Client: An arginine sits among acidic side chains on one helix of my target, a Clp R domain-containing protein from an unclassified Symploca. I have a 73-residue minibinder for that face.

Target: MFELFTEEAVEVVILAREESRDLDYYVVSPELLLLGLIRQGKGCVAKVFASQGINLESARFEVKYISRSSKLYNQETPFTPNAKKALMLSLQEADKRGEKFITAKHILLALIRQKDKKVISVLKNLGIEPEKLLTQLLQTDHSSNS

Starting binder: MSEKELIIAAYALFLHAILNGKLSDKDIMEIYRIFKEAFKKNGIDPEEIRKAYKYFIKFFLKDDEDFFEEEDQ

Here is the predicted structure of the unmutated complex.
Amino acid sequence: MFELFTEEAVEVVILAREESRDLDYYVVSPELLLLGLIRQGKGCVAKVFASQGINLESARFEVKYISRSSKLYNQETPFTPNAKKALMLSLQEADKRGEKFITAKHILLALIRQKDKKVISVLKNLGIEPEKLLTQLLQTDHSSNS
Amino acid sequence: MSEKELIIAAYALFLHAILNGKLSDKDIMEIYRIFKEAFKKNGIDPEEIRKAYKYFIKFFLKDDEDFFEEEDQ
């Protein structure tokens, strides 16, 4: 309850690391964070992905298509500078909303608003308009979860 | 430095270690659980952590950008 990141947000990081190792990239880039979000399959982020018809296997293919293997092998998969920036932006998203915890939703908002070229390319190749995804995600702020 | 401030600083270092590939998945989960209990026991407000985290991760992110700039090419 009092932690900075929700357990779901930490799980996203772990899953992104697993995806990176599975693709032999050995770094966590913004597009790998996107894969982690898709793979987690929980919460409002998962509902938005489902409404867009996002499929994990298709997303893996698109990430593999645009990504390049790291020459430096590190199974602990450090974050790239752009991925670290995405996490900084996710903290700013939570701050702007007066929300106490950084959630998977904040990570996804940050990825879209960062406009990282690889993240945008993956979304577009999946047939997803980044601005429509953003709008749907922001609508979860106003949705009654009663 | 208060106990709360020490715990928050240690958490920032923990997050920095994750970002720089210094910890296994198992260690991340174990240490995260320890920090959850420490925050709860010490009454540390998430907003206090968030403010300190913004300061520390901004500092650490600046250093890492210098090291990883070539990998984004």

Consultant: That is the target's Arg17. The structures and binding effects here are computed, so experiments could disagree. Each mutant is built on, and compared with, the best design so far, called the reference.

Client: Say we put Y53F into the binder. Gain, loss or no real change?

Consultant: A predicted gain, making this the reference. Like tyrosine, phenylalanine in the binder's third helix lies against target Leu4 and Leu91, so shedding the hydroxyl probably suits these greasy neighbors. Elsewhere, binder Gly21 gains a backbone hydrogen bond to target Asn74.

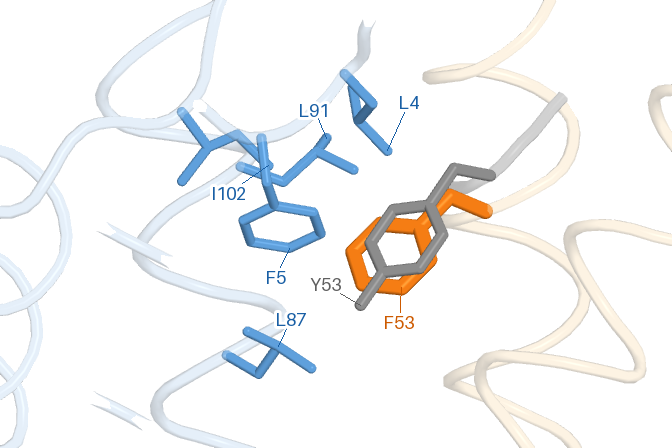
Y53F near target Leu4 and Leu91, with the old side chain gray, the new one orange and target residues blue. The close-ups each come from a single predicted structure, whose polar contacts are dashed; only those that persist from model to model count as bonds in the text.

Client: Briefly: D25N/Y32H/K54W and binding?

Consultant: Predicted to impair it. In the binder's second helix, Asn25 gives up salt bridges to target Arg17 and Arg21, and His32 lacks the tyrosine's hydrogen bonds to the target backbone. In the third, Trp54 spreads over target Met88, Leu91 and Gln92 but cannot pair with Asp95. The blame can't be apportioned.

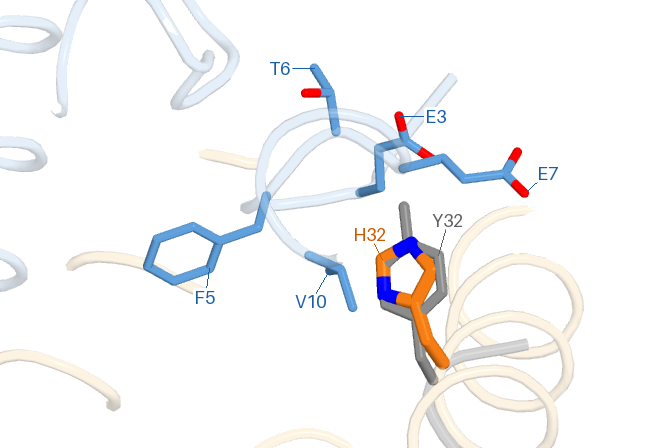
Y32H beside target Phe5, Glu7 and Val10.

Client: Does D25Y/D64Y/F67W leave the target bound more firmly?

Consultant: No, far less firmly, the predictions say, and no reliable binding arrangement emerges. The binder loses two acids: Asp25, which pairs with target Arg17 and Arg21, and loop residue Asp64, which pairs with target Lys84. Phe67 has no lasting contact to lose, so the missing charges are plausible suspects.

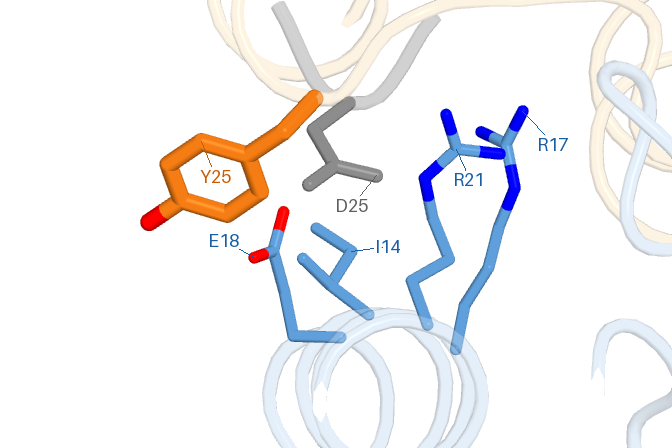
D25Y near target Ile14, Arg17, Glu18 and Arg21.

Client: Does S24H make this a weaker binder?

Consultant: Yes, weaker in the model. The binder's loop serine only grazes target Arg17 and Glu76, and histidine grazes just Arg17. The bond from binder Gly21 to target Asn74 disappears, so the larger side chain may disturb the loop.

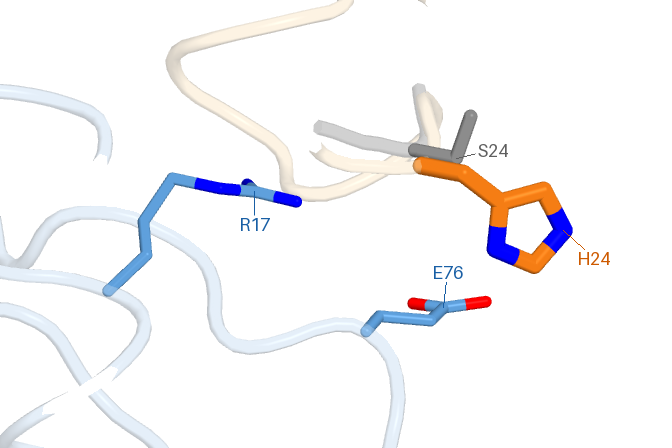
S24H near target Arg17 and Glu76.

Client: Does I18A/K36V/F53L lose or gain affinity?

Consultant: It gains predicted affinity and becomes the reference. Binder position 18, in the first helix, hardly reaches the target either way. Val36 rests on target Glu3 as the lysine does, and Leu53 keeps target Leu4 while letting go of Leu91. These contacts don't explain the gain.

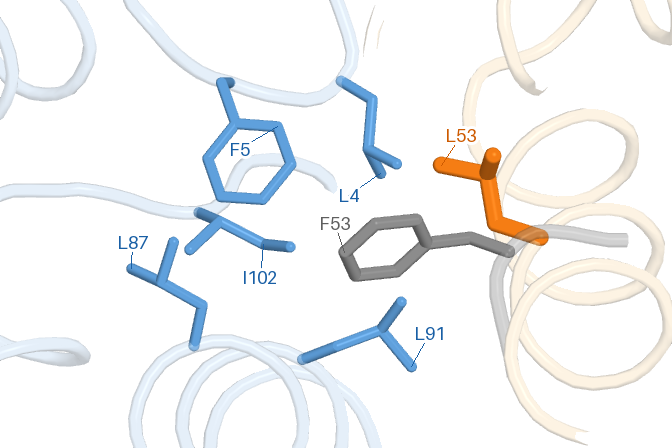
F53L near target Leu4 and Leu91.

Client: Say we add N20V/G21K/L23E. Which way does binding go?

Consultant: A large predicted loss, with no trustworthy placement of the binder. In the reference, binder Asn20 hydrogen-bonds to target Lys84, while the backbones of loop residues Gly21 and Leu23 bond to target Asn74 and Arg17. Valine's side chain cannot hydrogen-bond, and replacing glycine may strain the turn, though neither swap is isolated.

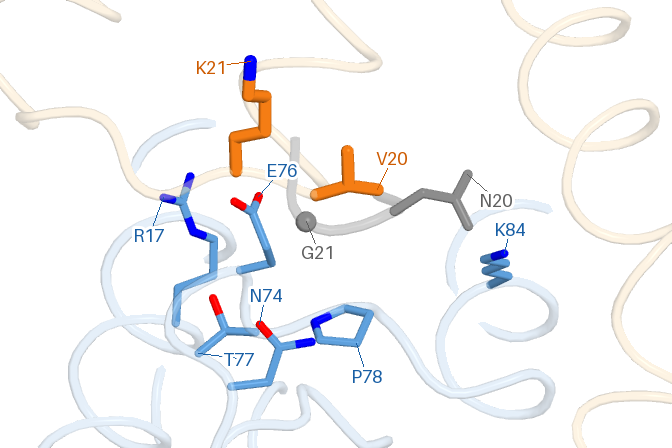
G21K and N20V near target Asn74 and Lys84.

Client: And L23Y/D25N/V36I?

Consultant: Expected to impair binding badly. Binder Tyr23 keeps the backbone bond to target Arg17, and Ile36 still meets target Glu3. Asn25 hydrogen-bonds to Arg17, but both salt bridges go, as does the loop's link to target Asn74. A neutral amide may be a poor stand-in beside two arginines.

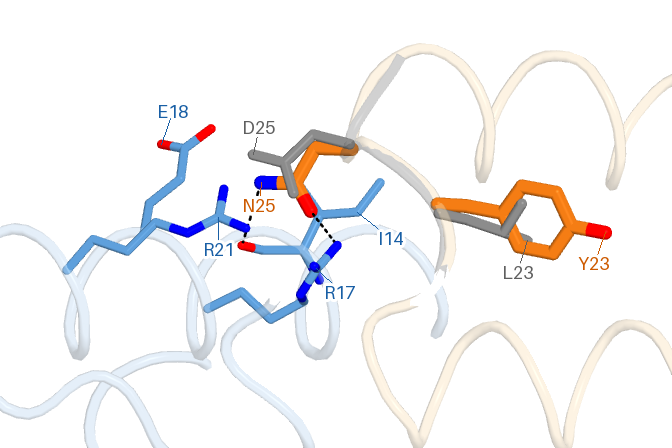
D25N and L23Y near target Ile14, Arg17 and Arg21.

Client: Is the target held more firmly with V36E/F39A/L53N?

Consultant: No, less firmly, by prediction. In the reference these binder positions cover target Glu3, Phe2 and Leu4, respectively, and none of the replacements holds a steady contact. Stripping nonpolar surface from the target's N-terminal stretch is the likely cost.

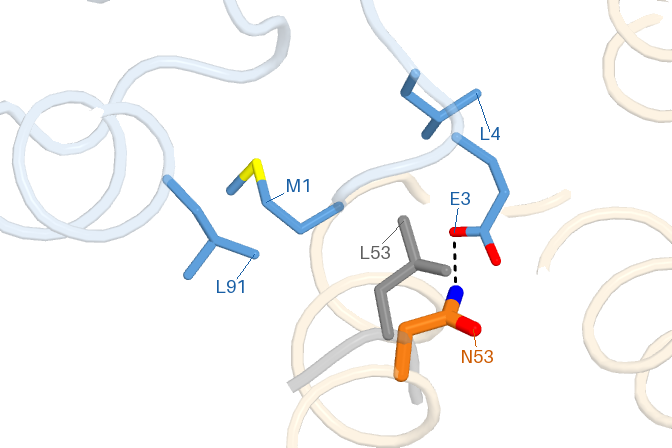
L53N near target Leu4 and Leu91.

Client: Would L53I weaken the binder?

Consultant: Not weaker, just about equivalent as computed, so leucine stays. Isoleucine only brushes target Leu4, Met88 and Leu91, whereas leucine sits against Leu4. Staying nonpolar may matter more here than exact shape.

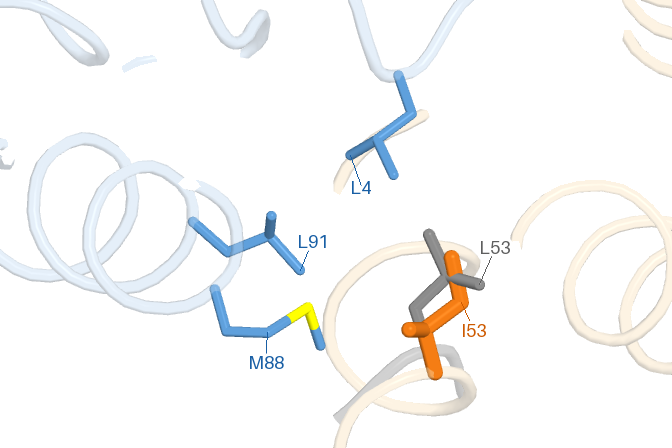
L53I near target Leu4, Met88 and Leu91.

Client: Does affinity fall or rise with Y11T/M29F/F39V?

Consultant: Predicted affinity falls. Binder Thr11 picks up target Met1, where the tyrosine only skims Phe5. Binder position 29 shifts from target Glu7 and Val10 to Val10 and Ile14, and Val39 touches target Glu3 instead of Phe2. Losing that aromatic pairing may contribute.

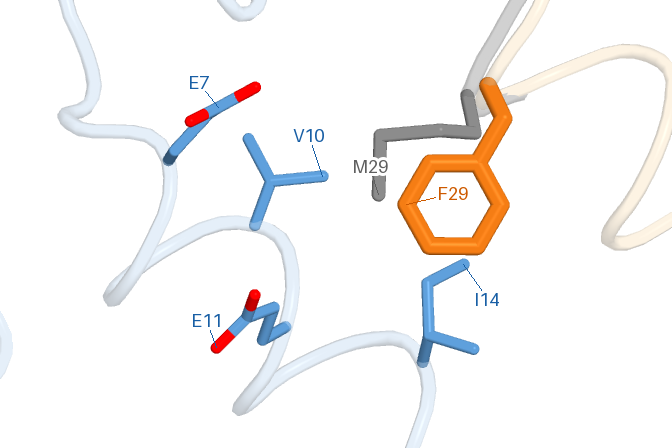
M29F near target Glu7, Val10 and Ile14.

Client: Suppose we make I57V. Gain, loss or neither?

Consultant: No real change is predicted, and isoleucine stays. Both side chains reach target Met88 from the binder's third helix, so the extra carbon seems dispensable.

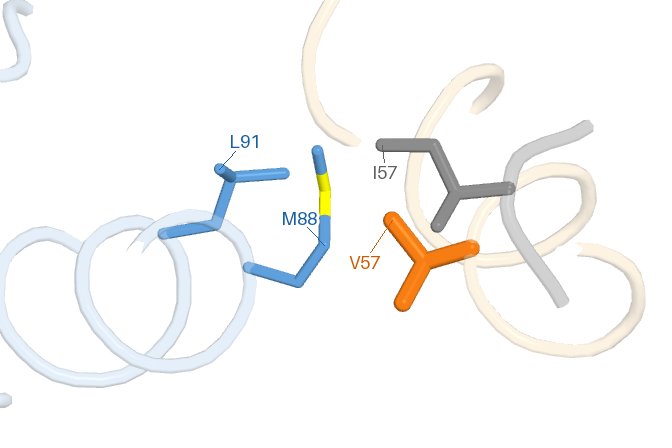
I57V near target Met88 and Leu91.

Client: What does Y32A/I44F/F68W do to binding?

Consultant: It impairs modelled binding. Binder Tyr32 lies across target Glu3, Phe5, Glu7 and Val10, hydrogen-bonding to the backbone of Phe5 and Glu7, and alanine loses all of that. Neither Phe44 in a binder loop nor Trp68 in its fourth helix finds a lasting contact to compensate.

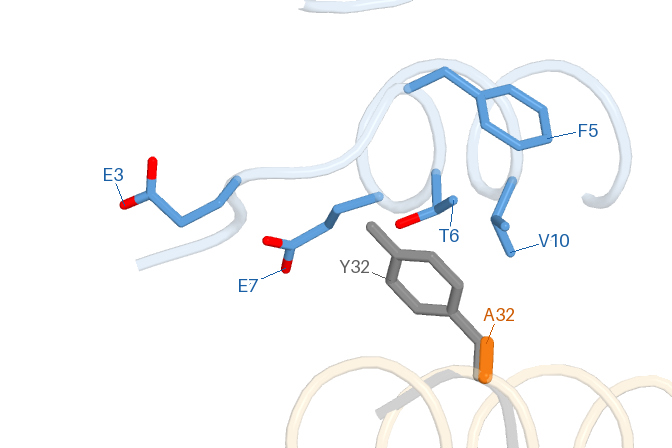
Y32A near target Glu3, Phe5, Glu7 and Val10.

Client: Does L23S/K54L/I57L give a firmer hold?

Consultant: No, the predicted hold is much looser. Binder Ser23 keeps the backbone bond to target Arg17, Leu57 still meets target Met88, and Leu54 keeps target Leu91 but loses the Asp95 salt bridge. Hydrogen bonds from binder Gly21 to target Asn74 and binder Tyr32 to target Glu7 also vanish. No single cause stands out.

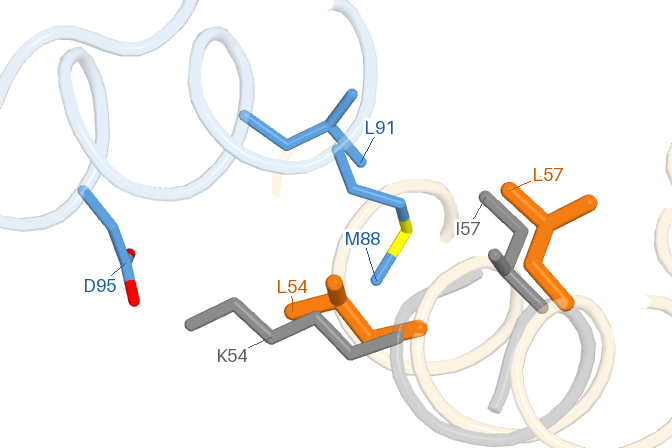
K54L and I57L near target Met88, Leu91 and Asp95.

Client: Is the binder weaker with K54H alone?

Consultant: No, roughly equivalent in the predictions, and lysine stays. Histidine keeps target Leu91 and drops the Asp95 salt bridge without evident cost. Losing that bridge is therefore unlikely, by itself, to explain the previous mutant.

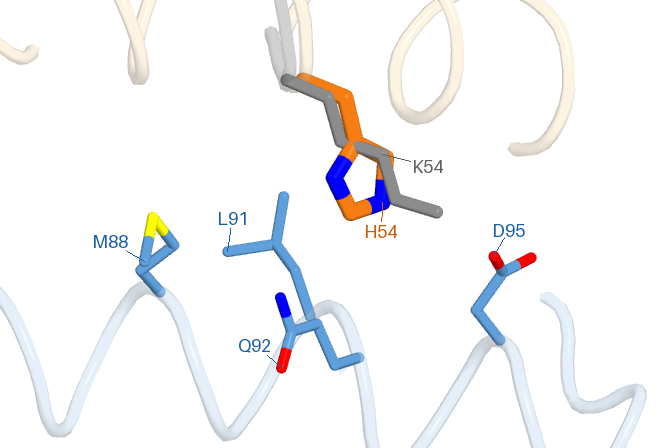
K54H near target Leu91 and Asp95.

Client: Is affinity lost or gained with Y32H/F60L/E71Y?

Consultant: Gained, by prediction, and this becomes the reference. Binder positions 60 and 71 go from no steady contact to taking part. Leu60 meets target Met88, while Tyr71 in the fourth helix lies against target Tyr25 and Ser70, hydrogen-bonds to Ser70's backbone and uses its own backbone to bond with target Lys118. His32 touches less than tyrosine but keeps target Val10 and the Phe5 backbone bond. The wider footprint may explain the gain; Y32H also appears in a poorer mutant, so it earns no separate credit.

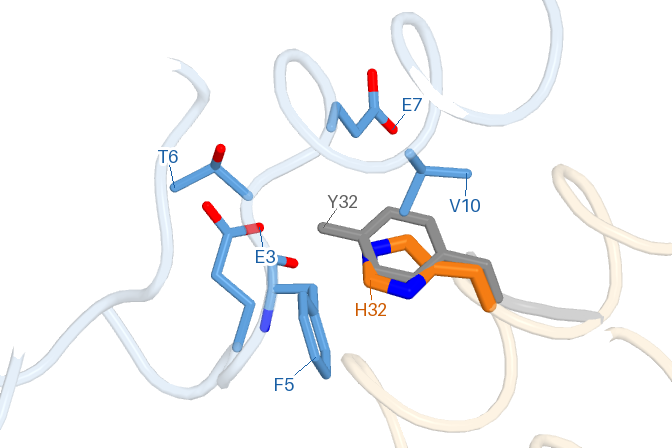
Y32H near target Phe5, Glu7 and Val10.

Client: Say we introduce F39W/L53Y/F68Y. Gain, loss or no change?

Consultant: A large computed loss. Binder Trp39 extends from target Phe2 to Glu3 and Leu4, and Tyr53 still touches target Leu91. Tyr68 keeps target Pro78 but loses Thr80 and Pro81, and the loop's bond to target Asn74 goes again. Restoring the hydroxyl at 53 may hurt, consistent with Y53F, but three swaps share this result.

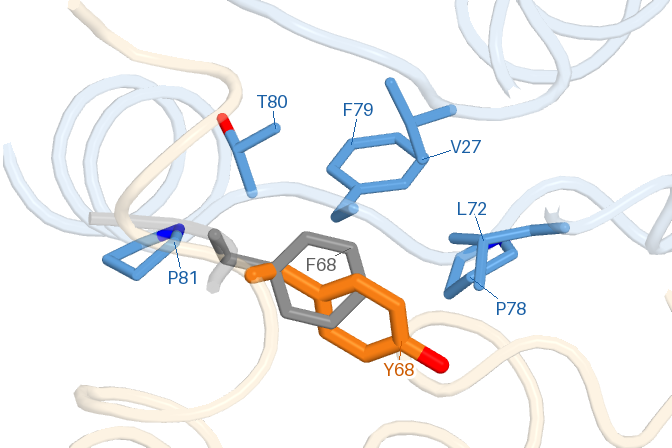
F68Y near target Pro78, Thr80 and Pro81.

Client: Which design comes out best overall?

Consultant: The one carrying I18A/Y32H/K36V/Y53L/F60L/E71Y. It is predicted to bind far better than the start, with a confidently modelled interface.

Final binder: MSEKELIIAAYALFLHAALNGKLSDKDIMEIHRIFVEAFKKNGIDPEEIRKALKYFIKFLLKDDEDFFEEYDQ

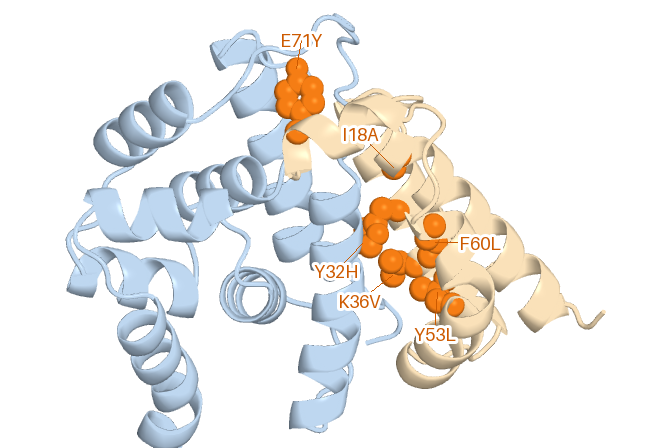
The whole final complex, with the target pale blue, the binder pale orange and side chains that differ from the start as orange spheres.

Client: So what does this target want?

Consultant: The predictions favor an acid at binder position 25, facing target Arg17 and Arg21. They also favor preserving binder residues 19 to 24: Leu19 against target Phe79, Asn20 bonded to target Lys84, and a loop whose backbone reaches target Asn74 and Arg17.

Along the target's N-terminal stretch, they favor phenylalanine at binder 39 against Phe2, and a hydrogen-bonding ring at binder 32 by Phe5 and Val10. Facing target Leu4, Met88 and Leu91, nonpolar residues suit binder 53, 57 and 60. Binder Arg50 pairs with target Asp95, while the charge at binder 54 looks optional. In the fourth helix, the best design sets Phe68 against target Pro78 and Pro81, and Tyr71 against target Tyr25.

Avoid histidine at binder 24 and polar groups at 53, and be wary of neutralizing 25, replacing Gly21 or Leu23, or cutting 32 or 39 down to small side chains. Most of these preferences come from combined swaps; only those against His24 and the hydroxyl at 53 rest on single ones.